Biochemist: The target is an ABC transporter ATPase from Bacteroidota.

Target sequence: MSWNNLSPSSKVWIYKANRELTASEQDFIRKELDVFIPQWAAHGNSLFGGAEVVENWFVVLAVDESQTMASGCSIDTSVQFMKALGKELNVDFFDRMNVLISDAGEKKQVHFSEIGNHPEAKIYNPLVSTLGEFTSNWLVPVSESQFA

Starting minibinder sequence: NRRLRRRLRRLARTMTPHDERQFNYLVQVVMQDYQYFHPRSEAGRMLKPGGIPSPEENLRILEVLEREDPRQFRRSARFVLRVIARDRRRRRQ

Predicted starting complex, target first:
Amino acid sequence: MSWNNLSPSSKVWIYKANRELTASEQDFIRKELDVFIPQWAAHGNSLFGGAEVVENWFVVLAVDESQTMASGCSIDTSVQFMKALGKELNVDFFDRMNVLISDAGEKKQVHFSEIGNHPEAKIYNPLVSTLGEFTSNWLVPVSESQFA
Amino acid sequence: NRRLRRRLRRLARTMTPHDERQFNYLVQVVMQDYQYFHPRSEAGRMLKPGGIPSPEENLRILEVLEREDPRQFRRSARFVLRVIARDRRRRRQ
Repeated sequence: MSWNNLSPSSKVWIYKANRELTASEQDFIRKELDVFIPQWAAHGNSLFGGAEVVENWFVVLAVDESQTMASGCSIDTSVQFMKALGKELNVDFFDRMNVLISDAGEKKQVHFSEIGNHPEAKIYNPLVSTLGEFTSNWLVPVSESQFA
Repeated sequence: NRRLRRRLRRLARTMTPHDERQFNYLVQVVMQDYQYFHPRSEAGRMLKPGGIPSPEENLRILEVLEREDPRQFRRSARFVLRVIARDRRRRRQ
């Protein structure tokens, strides 16, 4: 489900895999997202949501809360969906201690405490929380970031 | 919570720039995760889009969290302190 119609203020949840996903795994995830997103709801109302699989490593969910706000229950449902995906594919989507950097075009996982050791790289900023930030400030040079 | 507050304040007085980056990252991660389930949390609303608050701002976020949800404060503070203590030990070797 594409997020092209969502406002830049939409909330995003970025799930990094603990390894690069294969093309077939990404196709499977996209098919599962096409089922999940239309059914994703809060308080009996469908959320205005979207999702993308990006950079061969990330699943990103987004919700435009201008109509229906996400609830604790609806967020828990999306977390359980991601856990089920991870179990099916033997992938961990919840490792927040390692981040992804791009070093001379090569993607690498780095422990968060070591980000500053890569001033020449770009980082996929794990702390982005809106779609606007995701579309314009997600992949940034380490040296120009708060992680330097 | 009194012991954990004291440990956080001691950490704040002794942080190197490396410790500060770790502290800031860890607080932002735990609070982003907490906000997933508590979207109207006062502490969660203190998270800044597009930036990482200073160590002082992150300590204030934890202070607000302590009043709002003391149990979550304990989990988050223990996590942050444990990770930083482990990293400091590793770097001394």

Structural biologist: All structures and binding effects discussed here are computed predictions, not experimental findings.

Biochemist: What does R21N+Y25T do to the starting binder, our reference?

Structural biologist: Both positions lie on the binder's second helix. Arg21 rests against target Ala148, while Tyr25 hydrogen-bonds to the backbone of target Arg96 and nestles among Val99, Phe112, Pro126, Leu127 and Phe147. The pair is predicted to be severely damaging, leaving no reliable bound arrangement. Threonine is probably too short to replace the ring, though either change could contribute.

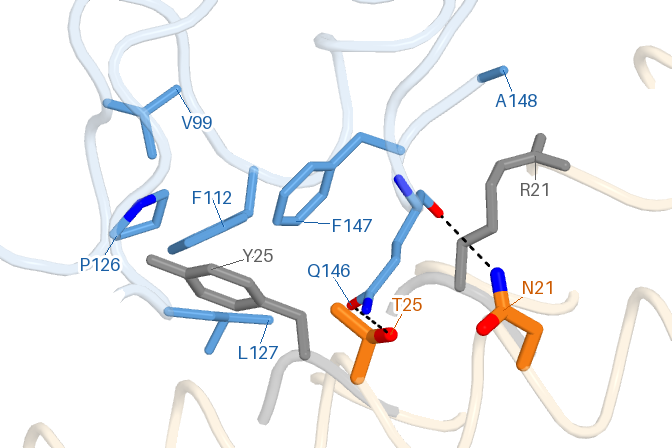
R21N+Y25T near target Phe112, Leu127, Phe147 and Ala148, with old side chains gray, new ones orange and target residues blue. Each close-up shows one of several predicted models, with close polar atoms joined by dashes; only those that persist from model to model count as bonds in the text.

Biochemist: What about V29F?

Structural biologist: Binder Val29, a helical turn beyond Tyr25, lies against target Arg96. This change is predicted to be very damaging. The binder has no dependable placement, and I suspect the bulky ring cannot fit where valine sits.

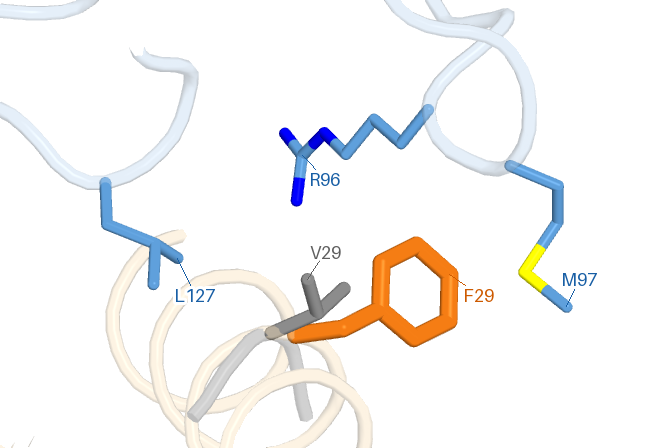
V29F beside target Arg96, Met97 and Leu127.

Biochemist: How does Q32H+F37Q fare?

Structural biologist: Further along that helix, Gln32 hydrogen-bonds to target Arg96 and the Leu127 backbone, and binder Phe37 touches target Asp76 and Val79. The variant is predicted to be damaging. The histidine bonds to the backbone of target Leu127 and Val128 but not to Arg96, and the new glutamine only grazes target Ile75 and Asp76. Binder Gly50 also loses its backbone hydrogen bond to target Glu133. Any of these losses might matter.

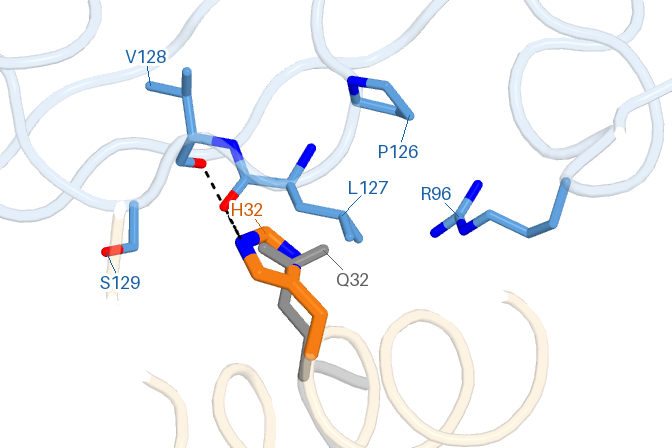
Q32H with target Arg96, Leu127 and Val128.

Biochemist: And L26F?

Structural biologist: Leu26, on the binder's second helix, sits against target Met97 and Phe112. Phenylalanine here is predicted to be highly damaging, and no convincing complex emerges. Both side chains are hydrophobic, so size or shape is the likely problem.

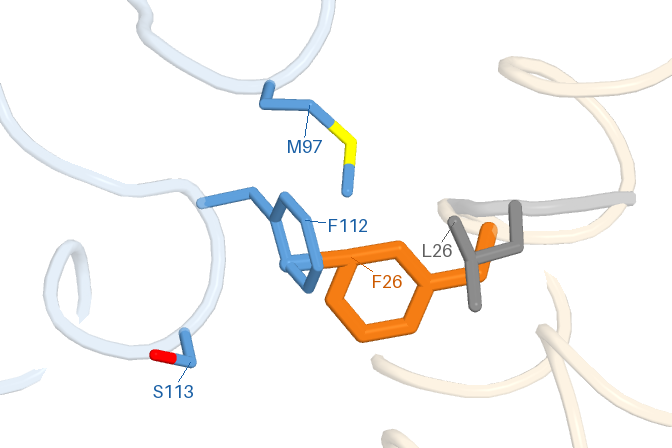
L26F near target Met97, Phe112 and Ser113.

Biochemist: What happens with V29K+P49M?

Structural biologist: Binder Val29 contacts target Arg96, while Pro49, in a binder loop, just brushes target Glu133. Together the changes are predicted to be severely damaging, with no settled binding position. Lysine may bring positive charge too near the arginine, but removing proline could also loosen the loop.

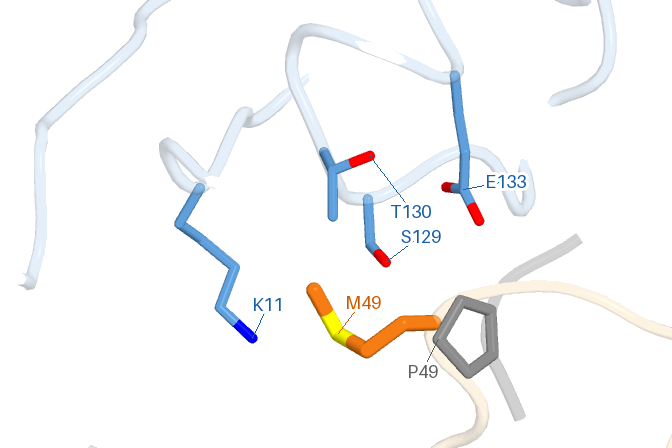
P49M near target Lys11, Thr130 and Glu133.

Biochemist: What does L26Y give?

Structural biologist: It replaces the binder leucine that meets target Met97 and Phe112, and is predicted to be very damaging. The binder docks differently, with its Tyr26 against target Phe147. Taken with L26F, this suggests that the site accommodates a branched aliphatic chain better than a rigid aromatic ring.

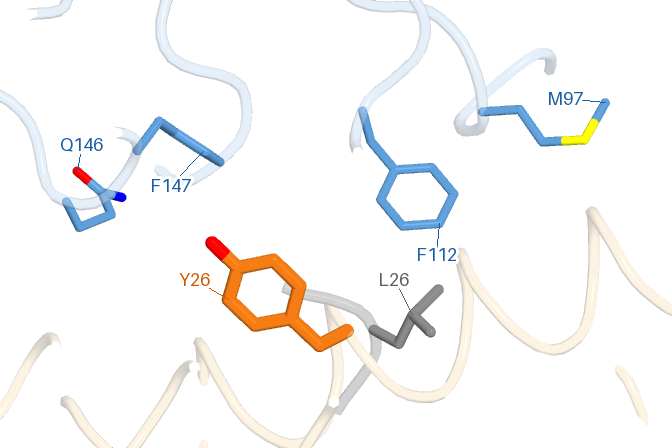
L26Y with target Met97, Phe112 and Phe147.

Biochemist: How about Y25H+I52T?

Structural biologist: Binder Tyr25 occupies the hydrophobic patch around target Phe112 and Leu127, and binder loop residue Ile52 leans on target Gln146. A strongly damaging effect is predicted, without a trustworthy bound structure. Histidine keeps a ring but probably cannot reach the target's Arg96 backbone as tyrosine does. The threonine's share is unknown.

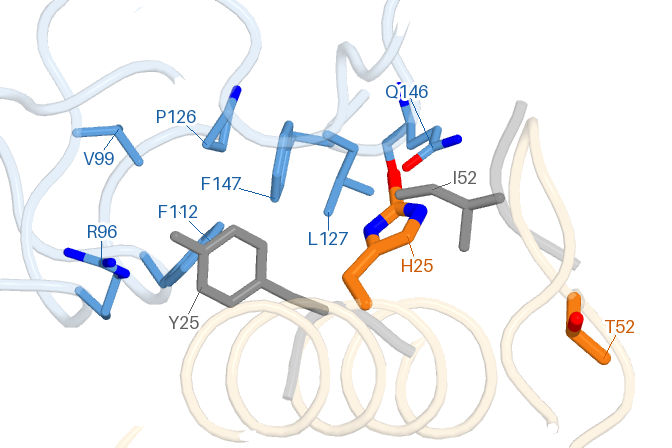
Y25H+I52T among target Arg96, Phe112, Leu127 and Gln146.

Biochemist: What comes of I61M?

Structural biologist: Ile61, in the binder's fourth helix, has no lasting contact with the target. Methionine is predicted to be advantageous, and this variant becomes the reference. Met61 makes no lasting contact either, although binder Pro49 now rests on target Thr130. A shift in internal packing is possible, but the contacts do not directly explain the gain.

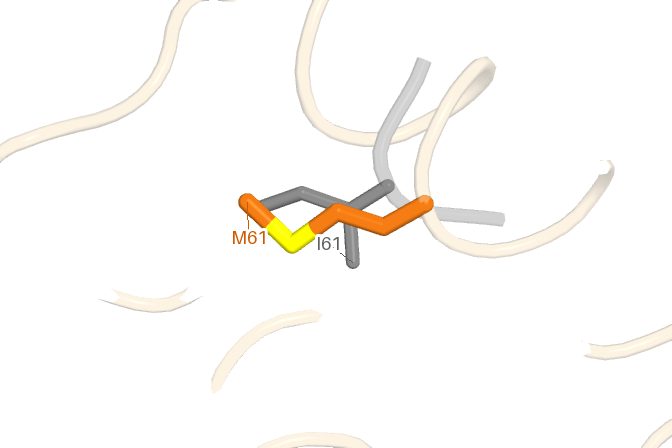
I61M in the binder, with no target residue near enough to draw.

Biochemist: With that carried forward, what does R21V+Y25I do?

Structural biologist: In this reference, binder Arg21 touches target Phe147, and binder Tyr25 retains its hydrophobic patch and backbone hydrogen bond. The combination is predicted to be highly damaging. No clear docking arrangement remains. Isoleucine has neither ring nor hydroxyl, so hydrophobicity alone may be insufficient, though losing the arginine could hurt too.

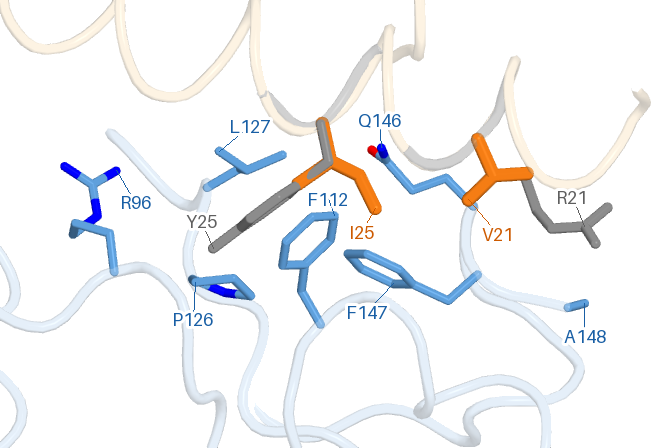
R21V+Y25I overlaid on the reference pose, near target Arg96, Phe112 and Phe147.

Biochemist: And R40Y?

Structural biologist: Arg40, in a binder loop, makes only glancing contact with target Met69. Tyrosine is predicted to be tolerated, with essentially no effect, so the reference stays. The ring settles against Met69, binder His18 meets target Ser113, and binder Arg90 forms a salt bridge with target Glu114. Additional contacts need not make a better design.

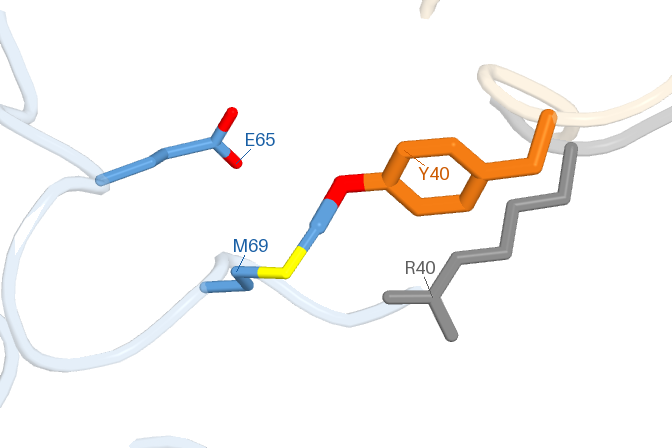
R40Y beside target Glu65 and Met69.

Biochemist: Where does Y25Q+Q28V lead?

Structural biologist: Binder Tyr25 and Gln28 both touch target Leu127, and the tyrosine also reaches the target's Arg96 backbone, Phe112, Pro126 and Phe147. Replacing both is predicted to be severely damaging, and the binder cannot be placed reliably. Every variant lacking Tyr25 behaves this way, which suggests it is an anchor, although each carries another change as well.

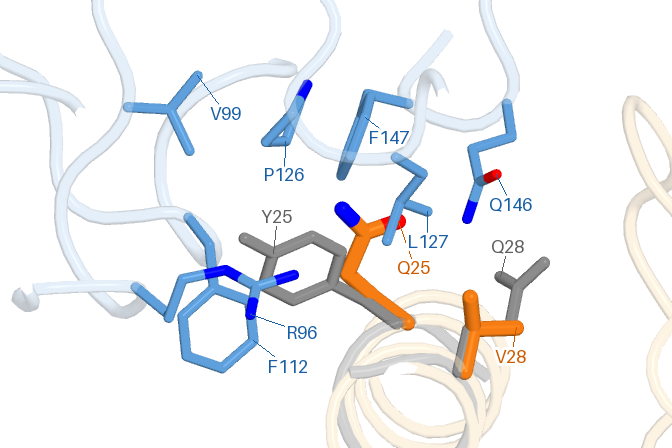
Y25Q+Q28V overlaid on the reference pose, near target Arg96, Phe112 and Leu127.

Biochemist: What is the effect of V29S?

Structural biologist: This removes the binder valine that lies against target Arg96. It is predicted to be damaging, although the serine hydrogen-bonds to that arginine. Binder His18 and Val83 gain contacts with target Ser113 and Met97, respectively, while binder Leu26 loses touch with Met97. Considering phenylalanine and lysine too, I infer that a compact nonpolar group best suits the arginine's flank.

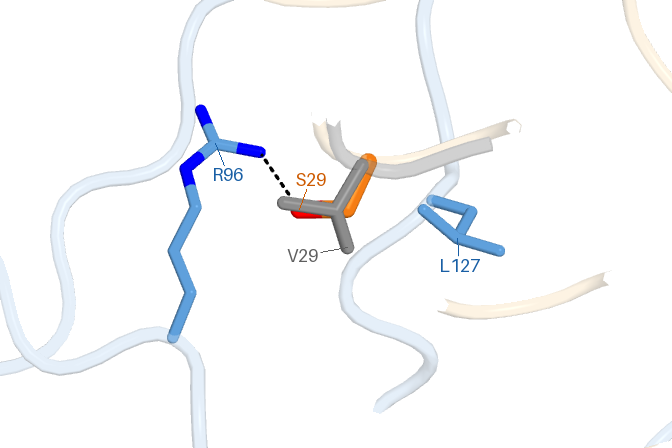
V29S next to target Arg96 and Leu127.

Biochemist: How does Q32E+F37N compare?

Structural biologist: Binder Gln32 bonds to target Arg96 and the Leu127 backbone, while binder Phe37 covers target Ile75, Asp76 and Val79. The pair is predicted to be tolerated, about level with the reference, and is not kept. The binder sits differently, with its Glu32 forming a salt bridge to Arg96 and its Asn37 making no persistent contact. The charge pairing may offset lost packing, but the altered placement clouds that reading.

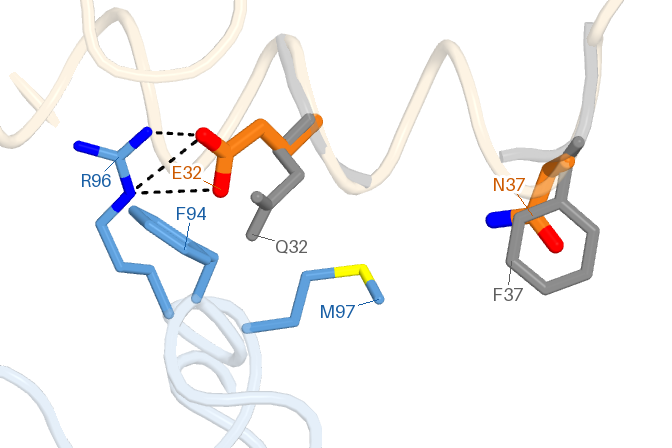
Q32E+F37N with the reference binder overlaid on the new pose, near target Phe94, Arg96 and Met97.

Biochemist: What about Y36S?

Structural biologist: Tyr36, late in the binder's second helix, presses against target Trp13 and Ile75. The change is predicted to be advantageous and joins I61M in the reference. Serine hydrogen-bonds to Trp13, and binder Phe37 gains contact with target Gly72, although binder Gln32 loses its bond to target Arg96. A small polar side chain probably lets this end of the helix seat more comfortably.

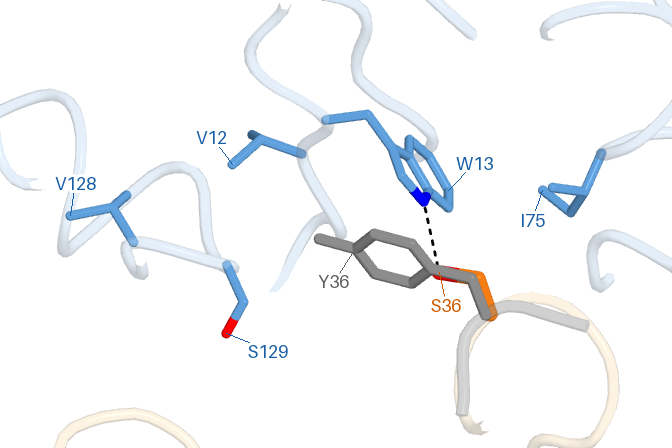
Y36S near target Trp13, Ile75 and Val128.

Biochemist: And R90E?

Structural biologist: In the current reference, Arg90 on the binder's fifth helix forms a salt bridge with target Glu114. Reversing its charge is predicted to be tolerated, making no appreciable difference, and arginine stays. The glutamate finds no stable partner. The bridge apparently contributes little, perhaps because water competes for both charges.

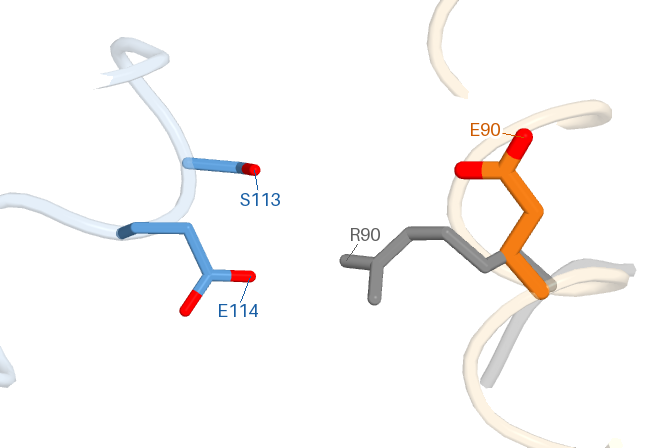
R90E beside target Ser113 and Glu114.

Biochemist: What happens with R7Q+S36Y?

Structural biologist: Arg7, in the binder's first helix, has no regular target partner, and binder Ser36 hydrogen-bonds to target Trp13. This variant is predicted to be very damaging. Yet the restored tyrosine touches target Trp13, Ile75 and Val79 and hydrogen-bonds to Tyr15 and Ser78, while binder Phe37 trades target Gly72 for Val79. The bulk may displace the helix, consistent with Y36S, but R7Q could add to the cost.

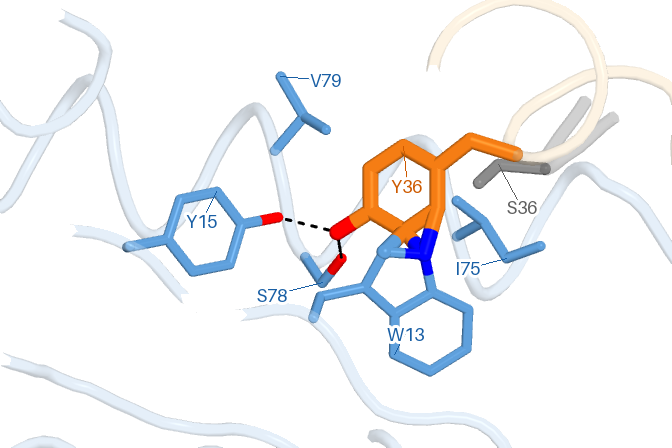
S36Y among target Trp13, Tyr15, Ile75, Ser78 and Val79.

Biochemist: How does Q22N+F37Y fare?

Structural biologist: These lie toward opposite ends of the binder's second helix, where Gln22 meets target Phe112 and Ser113, and binder Phe37 meets target Gly72, Ile75 and Asp76. Together they are predicted to be advantageous, and both enter the reference. Asparagine keeps glutamine's partners, while tyrosine lies against Ile75 and Asp76 and adds a hydrogen bond to Asp76. A hydroxyl beside an aspartate is a plausible benefit, but neither change can be credited alone.

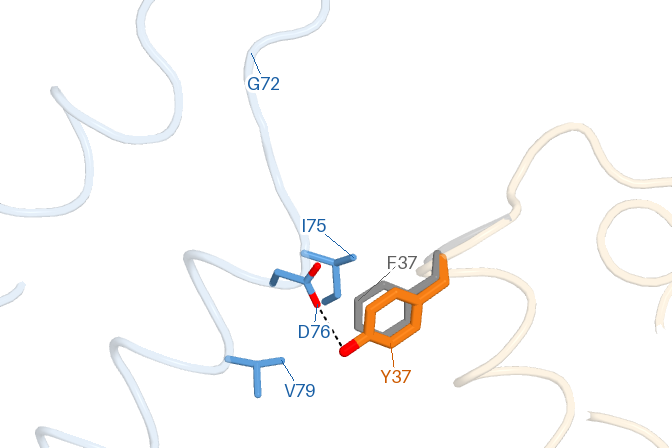
F37Y with target Gly72, Ile75, Asp76 and Val79.

Biochemist: What does I52F do?

Structural biologist: Ile52, in the binder loop, rests on target Gln146. Phenylalanine is predicted to be tolerated, with no net gain, so the reference is unchanged. The ring reaches target Ser145 as well as Gln146, but binder Gln28 loses a hydrogen bond to Gln146. Those effects may cancel.

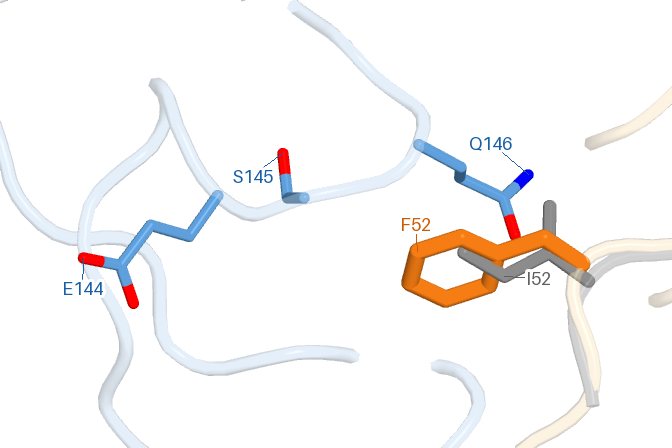
I52F near target Glu144, Ser145 and Gln146.

Biochemist: Which design is best overall?

Structural biologist: The one carrying Q22N+Y36S+F37Y+I61M. It is predicted to be far better than the starting binder, with a well-defined interface.

Its sequence: NRRLRRRLRRLARTMTPHDERNFNYLVQVVMQDYQSYHPRSEAGRMLKPGGIPSPEENLRMLEVLEREDPRQFRRSARFVLRVIARDRRRRRQ

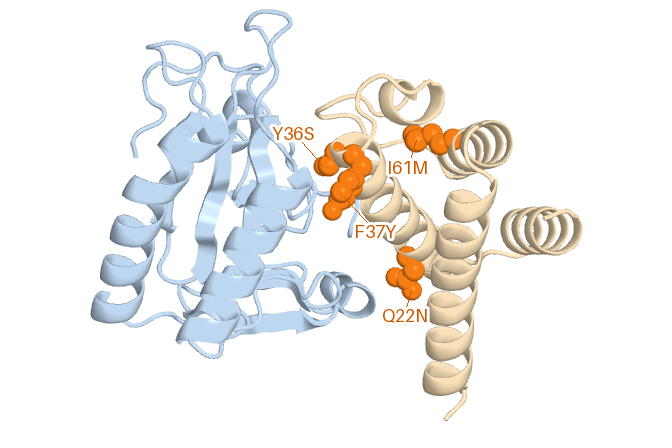
The whole final complex, with the target pale blue, the binder pale orange and side chains that differ from the start as orange spheres.

Biochemist: So what does this target want from a binder?

Structural biologist: The predictions favor an interface carried by the binder's second helix. Its Tyr25 appears central, laying a ring against target Phe112, Pro126, Leu127 and Phe147 while hydrogen-bonding to the Arg96 backbone. Beside it, modest aliphatic side chains are favored: binder Leu26 against target Phe112, and binder Val29 against target Arg96. Binder Asp33 supplies a salt bridge to that arginine, though no variant tests it, and binder Gln28 and Gln32 hydrogen-bond to target Gln146 and the Leu127 backbone.

Further along, the predictions favor a small polar binder residue, Ser36, facing target Trp13, and binder Tyr37 facing target Asp76, at least when accompanied by Asn22 in the binder. Binder Met61 is favored without a steady contact of its own, while positions 40, 52 and 90 accept the substitutions tried.

They argue against replacing binder Tyr25, putting aromatic rings at 26 or 29, or returning to tyrosine at 36. Serine, and probably lysine, are also poor choices at 29. For this target, side chains of fitting size and shape seem to matter more than extra contacts.